User: What surface does this minibinder cover on its target, an 8-oxo-dGTP diphosphatase from the Terrabacteria group?

Target: MLPGRWRDRPANRFVSGPERPRQAAAKLNELVRSPPDDEQTGGQVVRKIRVVGAVILRDGLVMCAQRGPDGSLPGLWEFPGGKIESGETPRSALEREIDEELDCTVRVGDEVETTTHVYPFGEVTLTTFYCDLVSGSPKLTEHADLAWLKPADLDTLEWAPADIPAVRRIMADLGA

Starting binder: SLPPLTYAELERDAAIARRNMAVLERKLAAGGPNDMRDLGRYEEFMAVLADFEEEMERRRAAQ

Advisor: The binder's two helices cover a target helix with exposed nonpolar side chains, plus nearby loops and strands bearing aromatic and charged residues. All structures and binding effects here are computed, not measured.

User: What does glutamate in place of the binder's Arg37 do?

Advisor: Arg37, in the second helix, hydrogen-bonds through its backbone to target Ser72. Predicted affinity is higher, and this variant becomes the template for further substitutions. Glutamate adds hydrogen bonds to Ser72 and a salt bridge to target Arg67, so an acid probably suits this site better than a base.

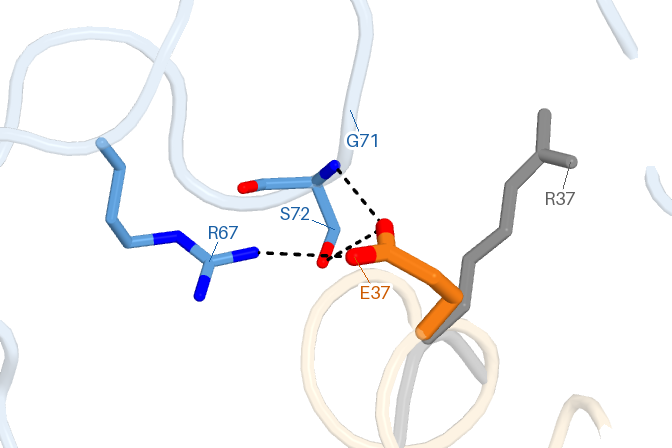
Glutamate (orange) in place of Arg37 (gray), with target Arg67, Gly71 and Ser72 in blue. Here and below, any dashes link polar atoms that lie close in one sampled model; the text goes by what most predictions agree on, which may be fewer bonds.

User: And serine in place of Arg12, with glutamine in place of Glu44?

Advisor: Arg12, in the first helix, has no lasting target contact. Glu44, in the second, pairs with target Lys27, lies against Leu31, Ser72 and Leu73, and hydrogen-bonds to the Leu73 backbone. Computed binding goes down. Ser12 is also out of contact, while Gln44 keeps only the leucine packing. Its lost polar bonds may be responsible, though neither substitution is isolated.

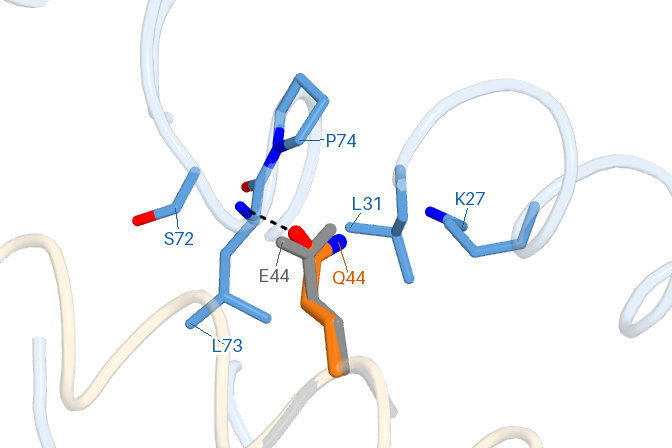
Glutamine in place of Glu44, near target Lys27, Leu31 and Leu73.

User: Methionine in place of Ala29?

Advisor: This first-helix alanine grazes the target around Gln44 and Phe121. The substitution is predicted to be tolerated. Methionine rests on Phe121 without evident benefit, so the template keeps alanine.

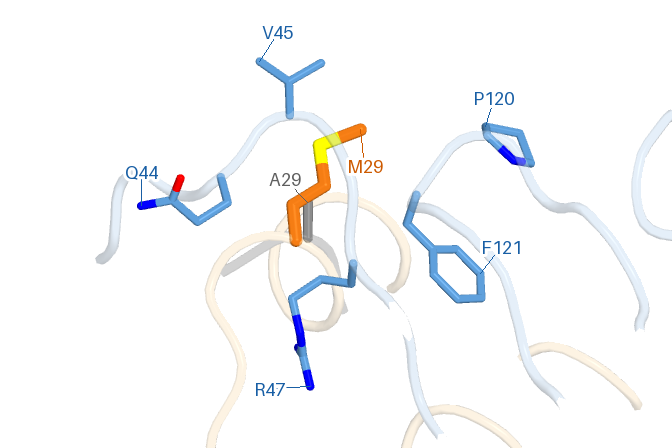
Methionine in place of Ala29, near target Gln44 and Phe121.

User: Glutamine in place of Glu55?

Advisor: Glu55, late in the second helix, touches target Pro21. Computed binding holds steady. Glutamine keeps that contact and hydrogen-bonds to the proline's backbone, suggesting the negative charge is dispensable.

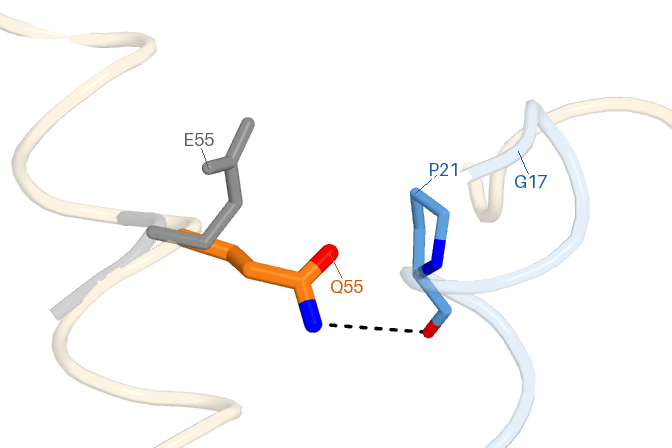
Glutamine in place of Glu55, near target Gly17 and Pro21.

User: Tryptophan in place of Glu54?

Advisor: This neighboring glutamate forms a salt bridge with target Arg20. Predicted affinity is about the same. Tryptophan lies against Arg20, perhaps offsetting the lost charge pair. Binder Glu37 also loses its bridge to target Arg67.

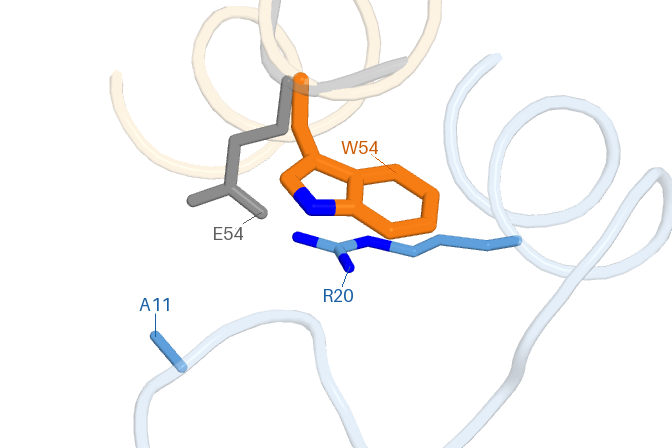
Tryptophan in place of Glu54, near target Ala11 and Arg20.

User: What about valine in place of Leu28, with glutamate in place of Asp51?

Advisor: Binder Leu28, in the first helix, touches target Phe121 and bonds through its backbone to Arg47. Asp51, in the second, pairs with target Arg20 and touches Ala24. The variant is favored by the calculation and becomes the template. Valine preserves both contacts. Glu51 keeps the salt bridge and Ala24 and reaches target Phe14, while binder Glu54 releases Arg20. The longer acid may fit better, but the credit cannot be divided.

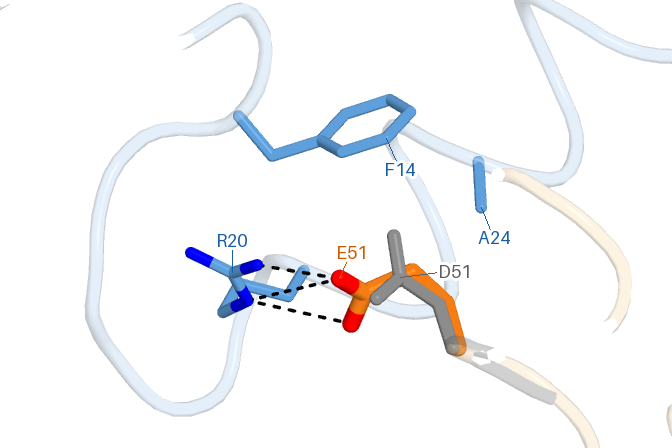
Glutamate in place of Asp51, near target Phe14, Arg20 and Ala24.

User: Histidine in place of Asn20, with arginine in place of Lys27?

Advisor: Both sit in the binder's first helix, against target Pro36. The pair is predicted to be damaging. His20 shifts to target Val32, Arg27 finds no steady partner, and binder Arg26 loses its salt bridge to target Asp38. The larger side chains may fit this loop poorly.

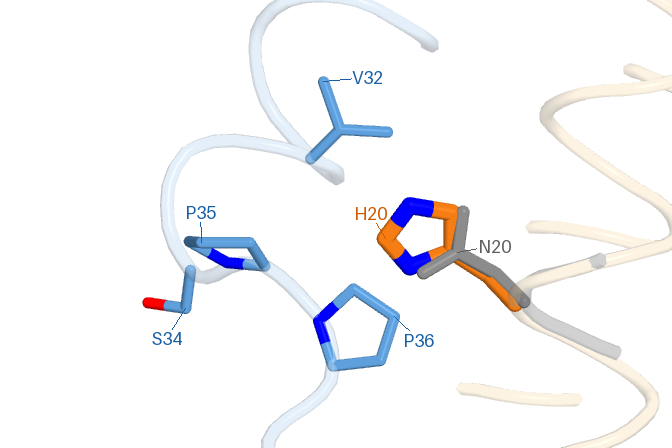
Histidine in place of Asn20, near target Val32 and Pro36.

User: Phenylalanine in place of Leu5?

Advisor: Leu5, in the binder's opening loop, rests on target Pro21 and Arg22. Predicted affinity is lower. The ring touches target Arg22 and Ala25 instead, and may be too bulky to sit as leucine does.

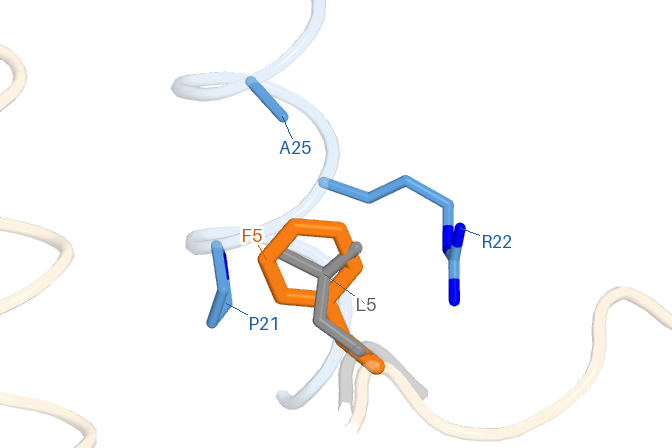
Phenylalanine in place of Leu5, near target Pro21, Arg22 and Ala25.

User: Methionine in place of Ala47?

Advisor: Ala47, in the second helix, only brushes target Phe14. The calculation shows no clear preference. Methionine reaches target Pro161, while binder Glu44 loses its bridge to target Lys27, so the effects may cancel.

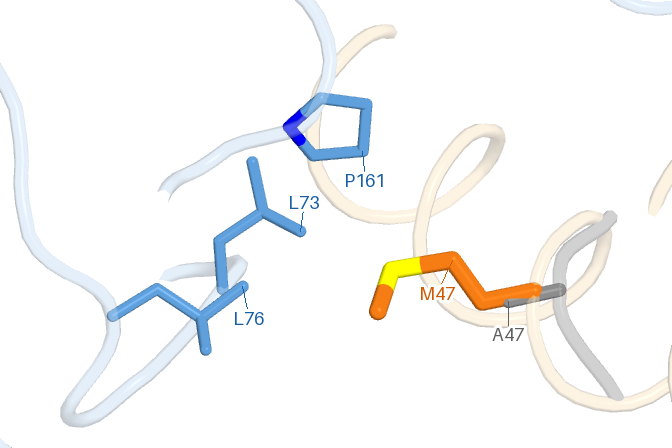
Methionine in place of Ala47, near target Leu73, Leu76 and Pro161.

User: Phenylalanine in place of Leu5, now with aspartate in place of Glu44?

Advisor: Leu5 touches target Pro21 and Arg22, and Glu44 links target Lys27 with the Leu73 backbone. The combination is disfavored by the calculation. Phe5 keeps both partners and adds target Ala25, while the shorter Asp44 holds the backbone bond but misses Lys27. Since phenylalanine alone is disfavored, aspartate's share is uncertain.

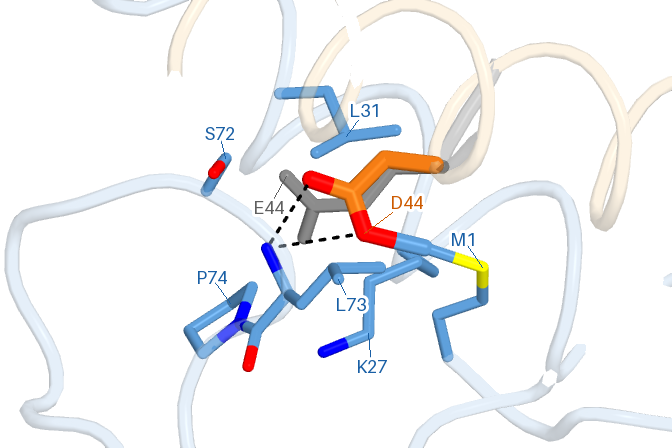
Aspartate in place of Glu44, near target Lys27, Leu31 and Leu73.

User: Phenylalanine in place of Asp13?

Advisor: Asp13, in the first helix, meets target Leu28. Computed binding is essentially unchanged. The ring also covers target Ala25, but extra nonpolar contact here apparently adds little.

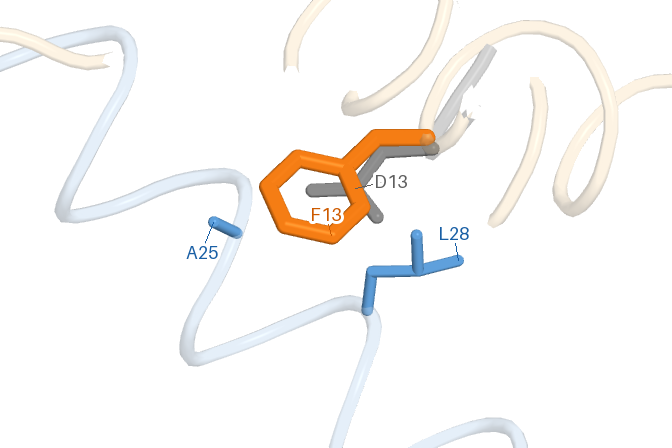
Phenylalanine in place of Asp13, near target Ala25 and Leu28.

User: Arginine in place of Asn20?

Advisor: Asn20 lies against target Pro36. Computed binding goes down. Arginine keeps Pro36, reaches target Val32 and hydrogen-bonds to the Ser34 backbone, but binder Val23 and Leu24 come off Pro36. A large residue here probably displaces its neighbors.

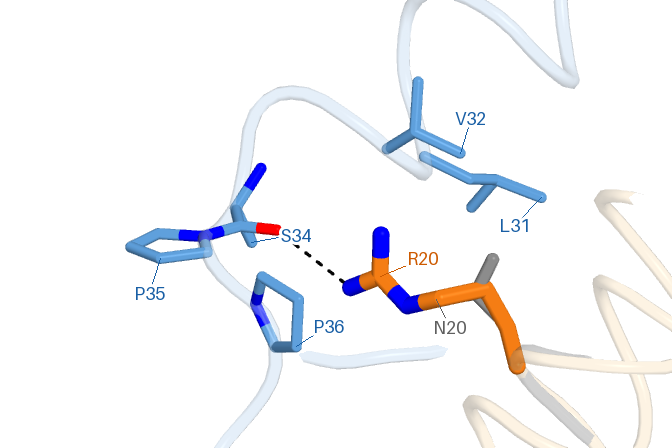
Arginine in place of Asn20, near target Val32, Ser34 and Pro36.

User: Methionine in place of Ala47, with arginine in place of Glu54?

Advisor: Ala47 skims target Phe14, and Glu54 has no steady partner in this template. The pair is predicted to be tolerated, without gain. Methionine touches target Arg13 and Pro161, while Arg54 approaches target Arg20. Added packing may balance the repulsion.

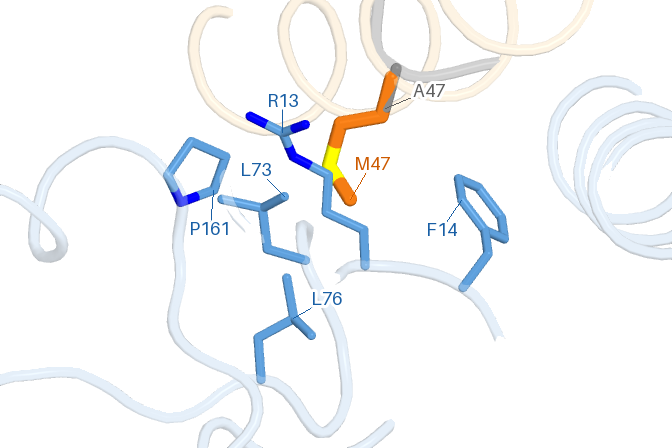
Methionine in place of Ala47, near target Arg13, Phe14 and Pro161.

User: Serine in place of Ala30?

Advisor: Ala30, in the first helix, scarcely reaches target Thr41. Predicted affinity stays level. Serine is equally peripheral, which likely explains the indifference.

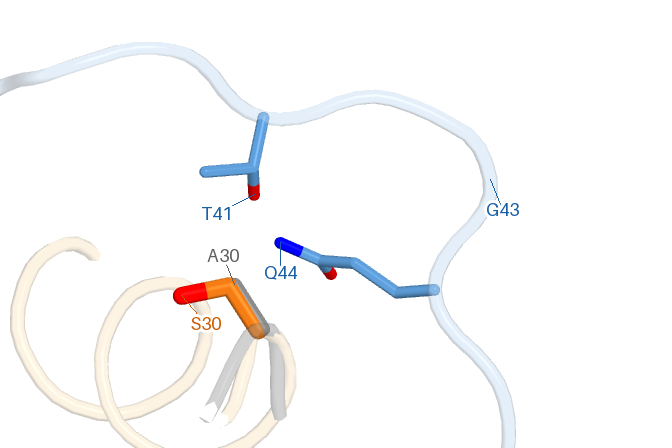
Serine in place of Ala30, near target Thr41 and Gln44.

User: Lysine in place of Glu44?

Advisor: Glu44 bonds to target Lys27 and the Leu73 backbone. Predicted affinity is far lower. Lysine still touches target Leu31 and Leu73, but loses both bonds and puts a positive charge beside Lys27. Binder Glu37 also loses its bridge to target Arg67 and one bond to Ser72. Charge reversal probably unsettles the whole patch.

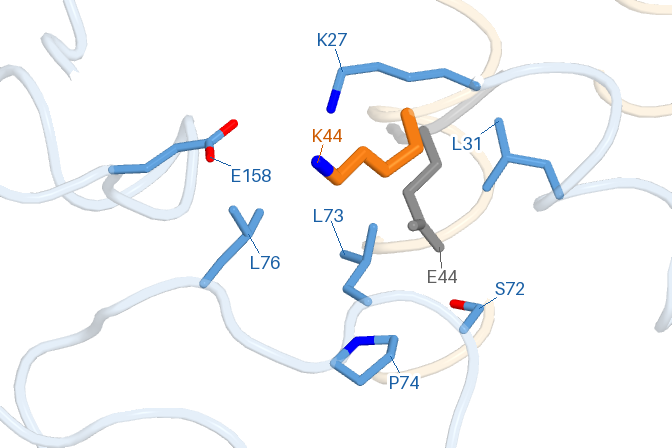
Lysine in place of Glu44, near target Lys27, Ser72 and Leu73.

User: Isoleucine in place of Leu2?

Advisor: Leu2, in the opening loop, leans on target Arg22. The calculation treats the two about equally. Isoleucine makes the same contact, so branching seems unimportant here.

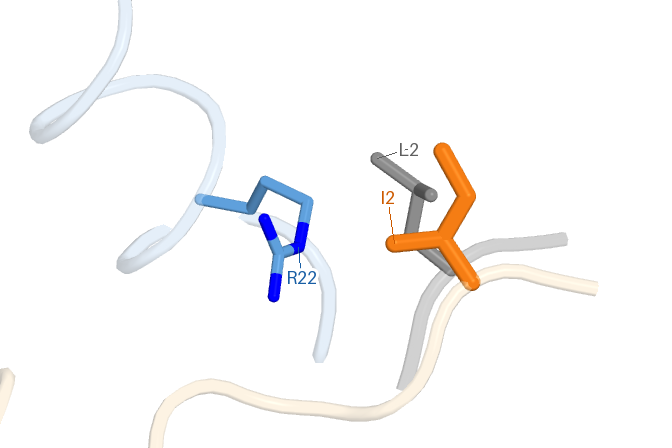
Isoleucine in place of Leu2, near target Arg22.

User: Leucine in place of Glu43, with arginine in place of Glu55?

Advisor: In the second helix, Glu43 touches and hydrogen-bonds to target Tyr119, and Glu55 meets target Pro21. The variant is predicted to be severely damaging. Leucine keeps the packing but cannot make the bond, and arginine hardly reaches Pro21. Binder Leu5, Leu39 and Val48 lose contact with target Pro21, Tyr119 and Ala24, respectively. Either substitution could drive this widespread loosening.

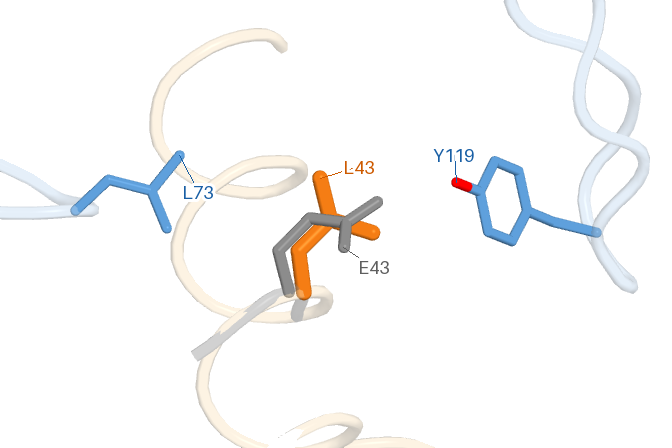
Leucine in place of Glu43, near target Leu73 and Tyr119.

User: Histidine in place of Asn20, with glutamate in place of Met46?

Advisor: Asn20 touches target Pro36, while Met46, in the second helix, has no lasting contact in this template. The calculation disfavors the pair. Histidine again moves to target Val32, binder Leu24 leaves Pro36, and Glu46 merely grazes target Tyr119. Crowding at position 20 is plausible, though glutamate may contribute.

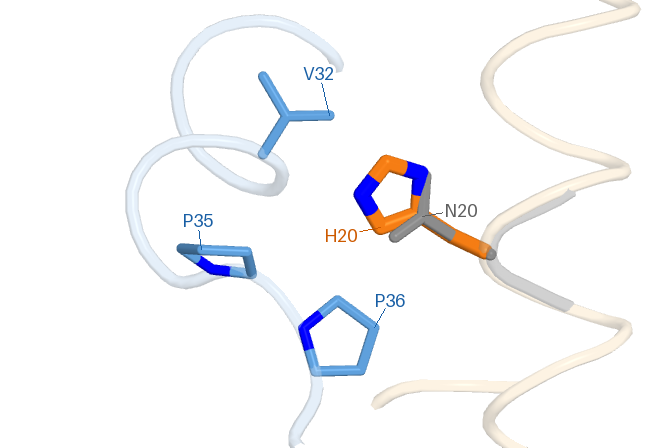
Histidine in place of Asn20, near target Val32, Pro35 and Pro36.

User: Aspartate in place of Glu37?

Advisor: Glu37 pairs with target Arg67 and hydrogen-bonds to Ser72. Computed binding hardly moves, so the template stands. Aspartate keeps the Ser72 bonds without the salt bridge. Glutamate's earlier advantage therefore probably owes more to those bonds, or to removing a positive charge, than to the bridge.

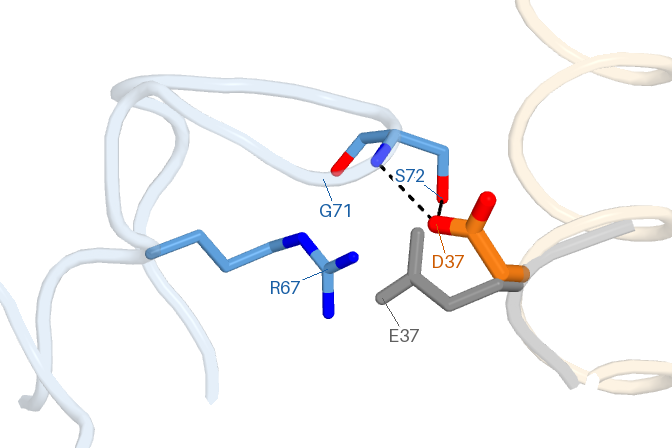
Aspartate in place of Glu37, near target Arg67, Gly71 and Ser72.

User: Which design comes out best overall?

Advisor: The template carrying valine in place of Leu28, glutamate in place of Arg37 and glutamate in place of Asp51. Its predicted binding is far better than the starting design's, and its interface is modelled with confidence.

Final binder: SLPPLTYAELERDAAIARRNMAVLERKVAAGGPNDMEDLGRYEEFMAVLAEFEEEMERRRAAQ

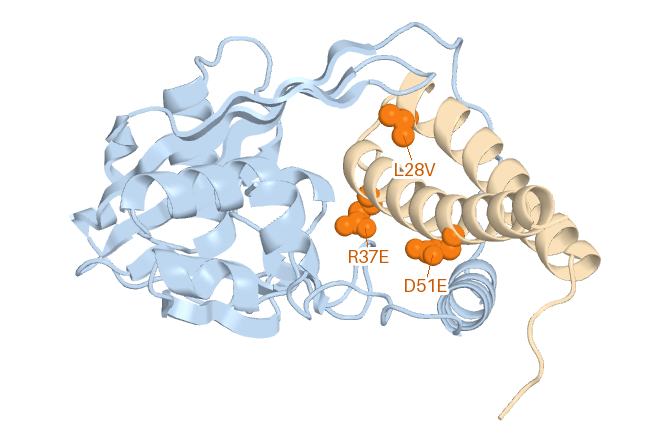
The final complex, with the target pale blue, the binder pale orange and substituted side chains as orange spheres.

User: What does this target want from a binder?

Advisor: The predictions favor acids along the second helix: glutamate or aspartate at 37 for target Ser72, and glutamate at 44 for target Lys27 and the Leu73 backbone. They also favor Glu51 beside target Arg20 and Phe14, together with Val28, and keeping Glu43 for target Tyr119, although both lessons rest on paired substitutions.

In the model, binder Asp35 pairs with target Arg47 and Lys83, binder Leu39 and Tyr42 cover target Tyr119, and binder Phe45, Val48 and Phe52 form a nonpolar face around target Leu28. No variant tests these positions.

The calculation favors keeping leucine at 5 and compact asparagine at 20. It disfavors bulkier residues there and, most strongly, lysine at 44 or leucine at 43 combined with arginine at 55. Extra packing from positions 13, 29, 47 or 54 brings no clear predicted gain.